The site on this betaproteobacterial dehydratase posed a mixed chemical problem: a binder had to cover hydrophobic side chains spread over strands and loops while accommodating the polar groups between them. The starting design was a helical minibinder of 94 residues. All structures and effects described here are a structural model's predictions, plausible but untested.

Target: MAGRVGQTLVVSDWFAIDQPRVNAFAEATEDRQWIHVDAERAAAGPFGSTVVHGFLTLSVIPMFFEQSFPMQQLKLGVNYGLDRVRFPAPLPVGKRIRAHFKLLELHPVAALPPATQGAQLKFEVTIEAEGAAKPVCVSEPIVRWYL

Starting binder: QRRRILKIIDDLFTFAIRVLLKADDDDDGDDDDDDKKDKLEALVVALLLLAARAVRLKRKYEKDGDKDDEEELEKELMKDMKELEKEYYKLKKQ

Predicted structure:
Amino acid sequence: MAGRVGQTLVVSDWFAIDQPRVNAFAEATEDRQWIHVDAERAAAGPFGSTVVHGFLTLSVIPMFFEQSFPMQQLKLGVNYGLDRVRFPAPLPVGKRIRAHFKLLELHPVAALPPATQGAQLKFEVTIEAEGAAKPVCVSEPIVRWYL
Amino acid sequence: QRRRILKIIDDLFTFAIRVLLKADDDDDGDDDDDDKKDKLEALVVALLLLAARAVRLKRKYEKDGDKDDEEELEKELMKDMKELEKEYYKLKKQ
């Protein structure tokens, strides 16, 4: 089934992760490494600026989903898991990103009342940074949508 | 007006999922049923692509604000959606 789509289904709008958001994620996860939060040291470091945590870039995928699949009839969406995740390039803080969604798999699952139907979908989600040659995140999230 | 395009998008995605679930539910493992399943799956792809087009129109409307062109584009989306609905009901009756 999903192989018949074979192409990018939806592209999200642009979004930027700013330094305050990175700092909040660093506090929430206790991942305060200098490359993320210390502007002076990061400017002299291997990336030339602070960079977004890979897992923060991954963590905004649900926001990209809501933006790209605005389904009000959906009673519940569950982030079920991922098959694989890669971070091929660093993401400088403040640089604009957007998500490309390609449907890989789609099949029914048992409903969760009061929902009467459930579907499980696997996507390939490629997050590009504006002007970059490589994506900053490539992942295969699995969601369950209950109608 | 903004709510109208959101409803169109919502209906398209929801309908695509329901068509797919119907295609899977009707699969008896018979080769003849596989041909109907293939046609229903092609319809799902068409619905998803139309939904993607509707999402792009919504973004353009929010940025550019040209309301007269937007109404015409919404009418085209509704026409295309109704054509795909007719195809679904033809396949459902087989």

The first variant combined D10->N, E41->M, A42->Y and R59->Y. Binder D10 had hydrogen-bonded to the target's Q72 and Q73, E41 had paired with target R4, A42 had grazed it, and R59 had bonded to the backbone of target V11. With these mutations, predicted affinity fell sharply. No reliable pose emerged; lost polar contacts were a plausible cause, though no single mutation could be blamed.

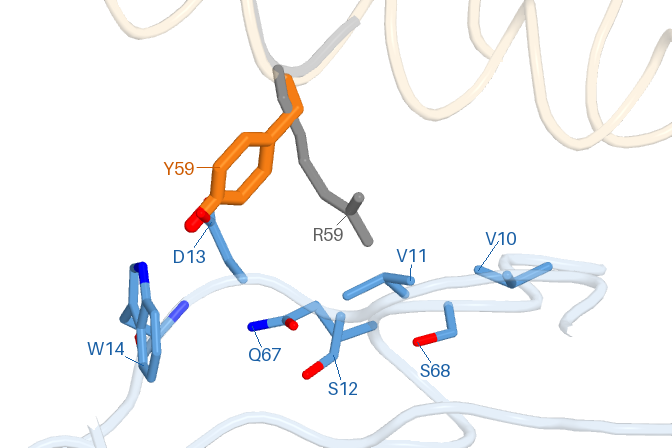
R59->Y laid onto the parent's pose near target V11, S12 and D13, with the old side chain gray, the new one orange and target residues blue. Dashes in these pictures mark polar contacts in a single prediction; the discussion ignores those that don't recur across predictions.

Next came D10->T, D38->E, V45->I and R59->W. Besides D10 and R59, this changed D38, whose backbone bonded to target R4, and V45, which lay against target R4 and V5. In this binder, the set greatly reduced modelled binding. The complex was left uncertain, perhaps because the same two hydrogen-bonding side chains had been replaced.

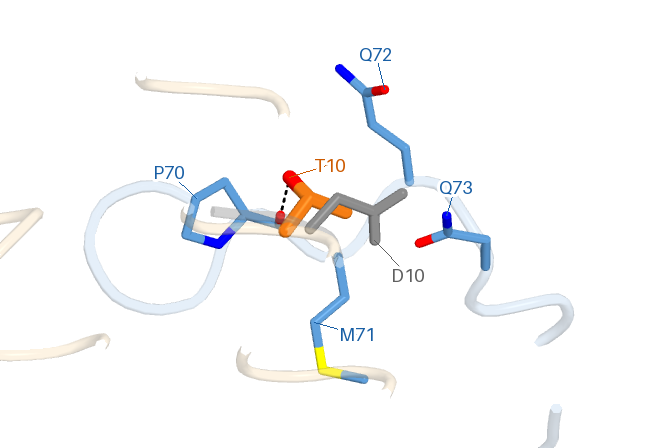
D10->T beside target M71, Q72 and Q73.

F13->W, D38->M and R59->Y followed, F13 having rested on the target's F69 and M71. What this variant did to predicted binding was weaken it severely. It had no dependable pose despite keeping D10, so suspicion fell on the recurring loss of R59, though the bulky tryptophan could also have mattered.

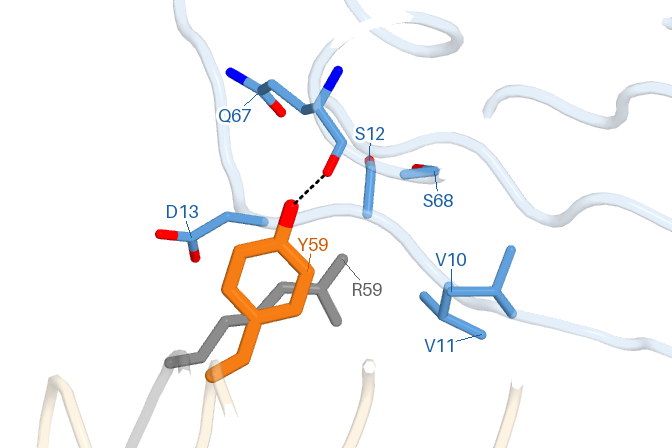
R59->Y beside target V11, S12 and D13.

Another variant carried D10->E, E41->L, L48->V and L49->A. Along with changing D10 and E41, it shortened L48, which contacted target L9, and L49, which skimmed target Q7 and L9. The computed effect on binding was detrimental. Without a trustworthy pose, I could not separate the longer acid from the lost salt bridge or thinner packing.

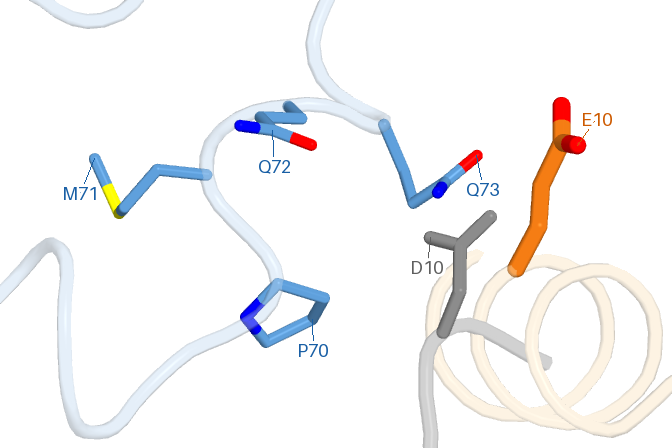
D10->E beside target M71, Q72 and Q73.

L49->W alone enlarged that lightly engaged helix 2 leucine. The variant showed essentially unchanged predicted binding. The tryptophan spread across target R4, Q7, T8 and L9, but binder D38 and E41 lost their bonds to R4, so gain and loss may have cancelled. The starting design remained the parent.

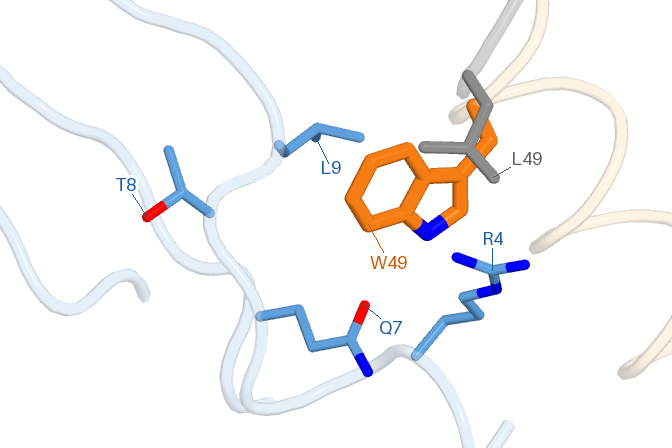
L49->W against target R4, Q7, T8 and L9.

D24->E, A52->G and E83->K were tried together. D24 had touched target P108, A52 had brushed target L9 and V10, and E83, on helix 3, had no steady partner. Against the parent, the predicted advantage went to the variant, and all three were carried forward. The new residues made much the same contacts, and binder E41 stopped packing against target R4, so the contacts did not explain the gain.

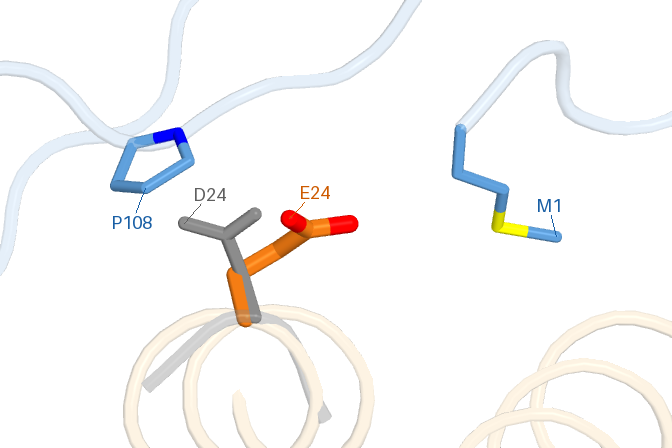
D24->E near target M1 and P108.

F13->I replaced the ring lying on target F69 and M71 with a branched aliphatic group. With isoleucine there, predicted affinity held, and the parent stayed. Both contacts survived, suggesting that this packing did not require an aromatic ring.

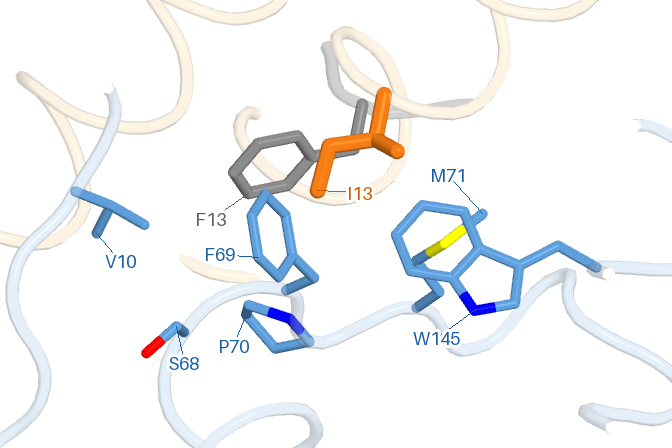
F13->I beside target F69, P70 and M71.

D10->L, I17->D and L20->A all fell on helix 1. D10 had bonded to the target's Q72 and Q73 backbone, I17 had lain on target W145 and L147, and L20 on target L106. Together they cut modelled binding drastically. No convincing pose remained. A charge against a hydrophobic patch, a shortened leucine and lost hydrogen bonds could each have contributed.

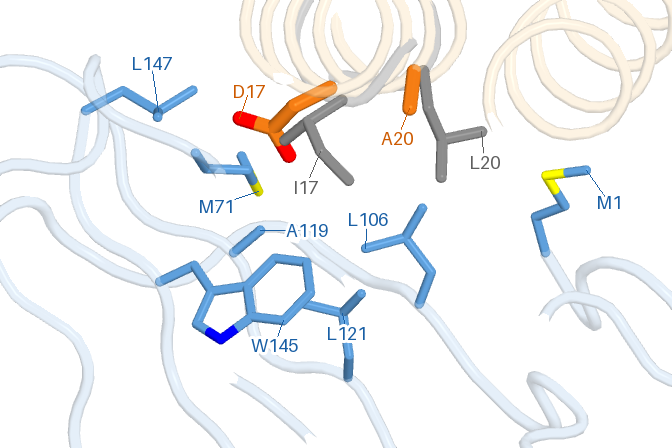
I17->D and L20->A laid onto the parent's pose near target L106, W145 and L147.

E24->M removed the charge from the binder residue touching target P108. It did essentially nothing to predicted binding. Methionine kept the contact, which apparently did not depend on an acid.

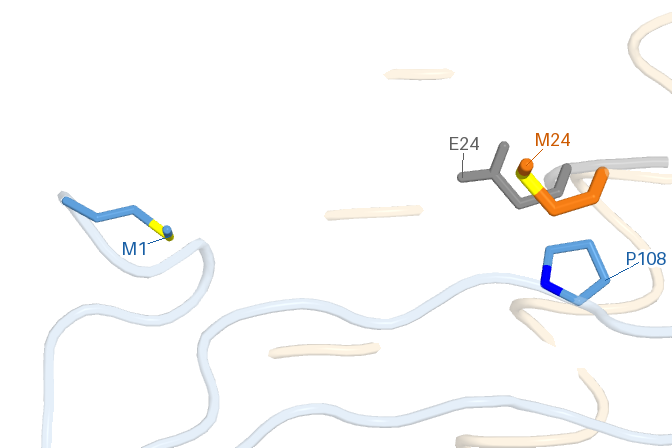
E24->M near target M1 and P108.

E24->R reversed the charge at that same contact. The effect on computed binding was neutral, and the parent kept E24. Arginine still met target P108 and added a hydrogen bond to the target's L106 backbone, while binder K63 regained a salt bridge with target D13. The position seemed tolerant, with extra contacts bringing no clear benefit.

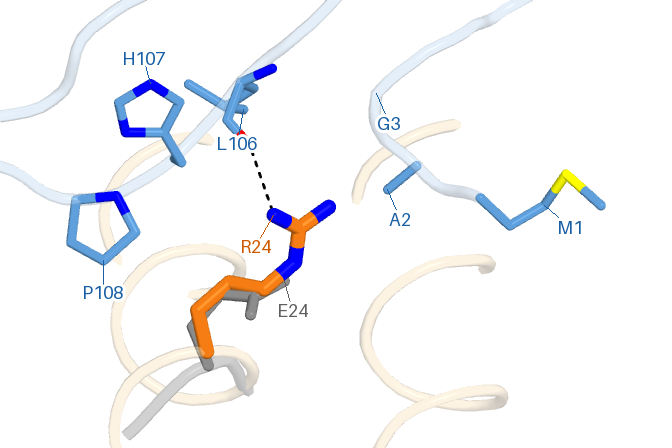
E24->R beside target L106, H107 and P108.

D10->L was then made alone, replacing the aspartate that lay along target M71, Q72 and Q73. The variant showed far poorer predicted binding, and the model could not place it reliably. Leucine's side chain cannot hydrogen-bond, so it probably left the loop's backbone unsatisfied. This mutation could by itself have accounted for the result with I17->D and L20->A, leaving their own cost unknown.

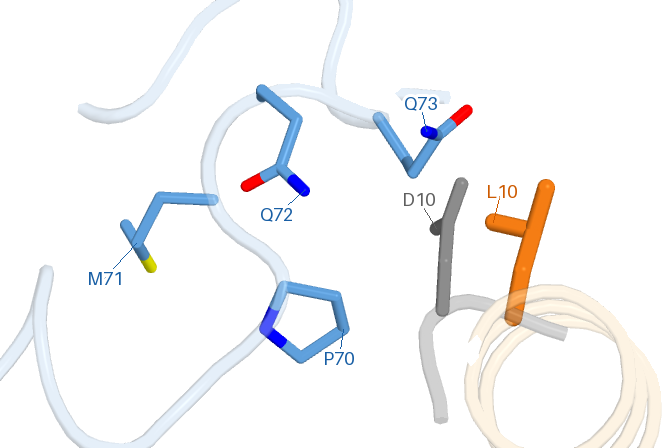
D10->L beside target M71, Q72 and Q73.

D10->L was also combined with R18->L and E41->F. R18 had hydrogen-bonded to target Q117, while E41 now only grazed target M1. In predicted binding, the parent won by a wide margin. Again there was no credible pose; the added hydrophobes evidently did not compensate for leucine at position 10.

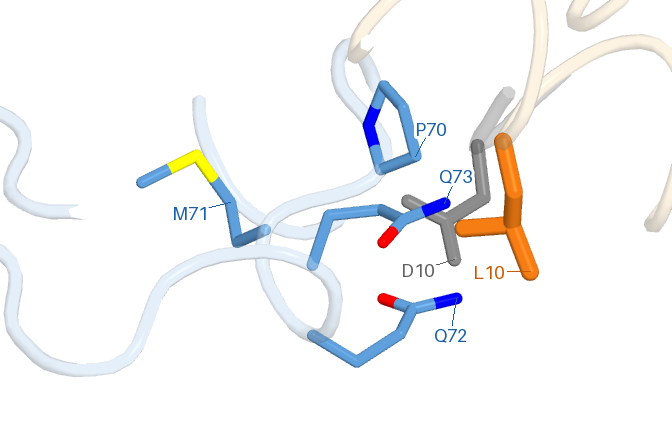
D10->L near target P70 through Q73.

I9->H, R56->L and R59->Q came next. Binder I9 had sat on target P70, and R56 and R59 had bonded to the backbone of target L9 and V11, respectively. When these went in, expected affinity dropped steeply. The pose was unresolved, but losing both arginines may have freed helix 2 from the target strand. Every R59 replacement had fared badly, though always alongside other mutations.

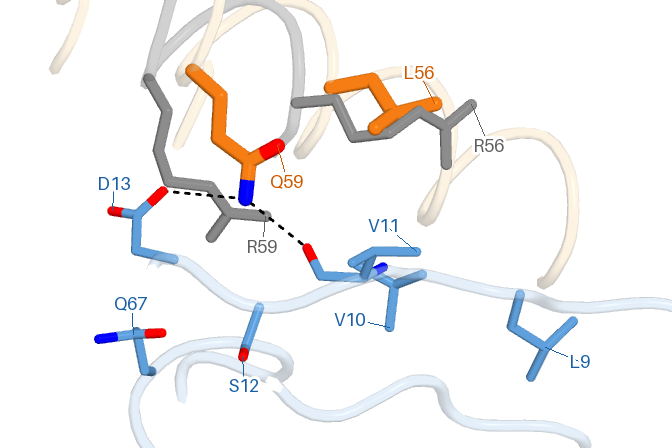
R59->Q and R56->L along target L9 through D13.

F13->Y added a hydroxyl to the ring on target F69 and M71. In this binder, it boosted predicted binding greatly, and the variant became the parent. Tyrosine kept both contacts, added target P70 and hydrogen-bonded to the backbone of target S68. Since isoleucine had merely matched phenylalanine, that bond was the likeliest source of the gain. Binder R56 also settled against target V11, close to the like charge of target R98.

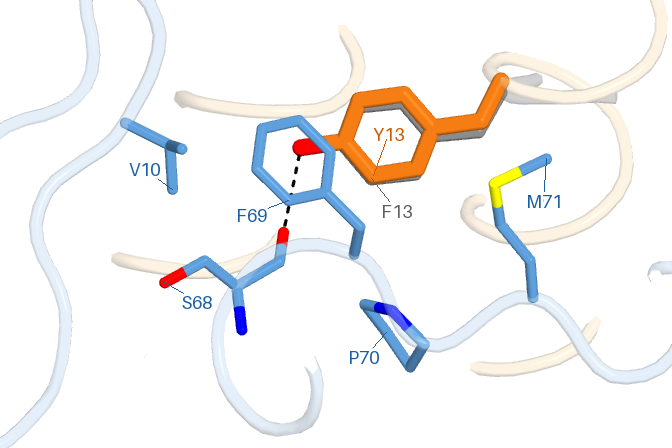
F13->Y beside target S68, F69, P70 and M71.

L6->I, K7->S, D10->S and R56->E were made on that parent. L6 had contacted target P70, K7 had skimmed target Q73, D10 had bonded to target Q72 and Q73, and R56 had lain on target V11. What this variant did to computed binding was improve it, and all four were kept. I6 stayed on target P70, and S7 grazed target Q72. S10 preserved the bond to the Q72 backbone, while binder R18 took up one to Q73 as D11 lost its own. E56 met target V10 and V11 and bonded to the V11 backbone. Removing the repulsion near target R98 may have helped, but no mutation was isolated.

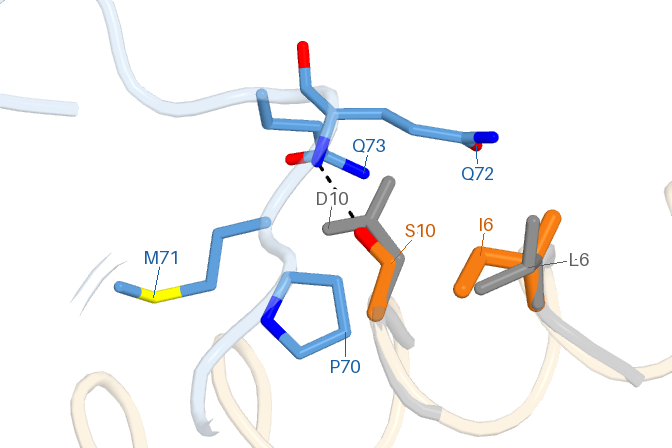
D10->S and L6->I beside target P70, M71, Q72 and Q73.

This was the best design overall, with a confidently modelled interface and far better predicted binding than the start. It carried L6->I, K7->S, D10->S, F13->Y, D24->E, A52->G, R56->E and E83->K.

Final binder: QRRRIISIISDLYTFAIRVLLKAEDDDDGDDDDDDKKDKLEALVVALLLLAGRAVELKRKYEKDGDKDDEEELEKELMKDMKKLEKEYYKLKKQ

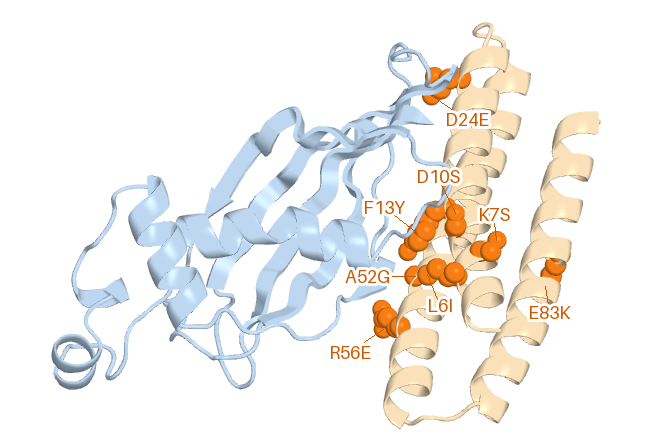
The final complex, with the target pale blue, the binder pale orange and side chains that differ from the start as orange spheres.

The predictions favored a binder that combined hydrophobic packing with hydrogen bonds to the target's backbone. The clearest preference was tyrosine at binder position 13, covering target F69 through M71 and reaching S68. Position 10 suited a small polar residue bonding to target Q72, either aspartate or, in the final context, serine. Leucine there was the clearest thing to avoid; asparagine, threonine and glutamate appeared only in unfavorable combinations.

On less direct evidence, the predictions also favored keeping R59 and placing glutamate at 56, both bonded to the target's V11 backbone. Aliphatic binder residues carried the remaining packing: I6 and I9 on target P70, I17 on target W145 and L147, L20 and L21 near target L106 and P108, and L48 and L49 on target L9. Extra bulk at 49 and charge changes at 24 brought no predicted benefit, whereas a hydroxyl placed to meet the target's backbone did.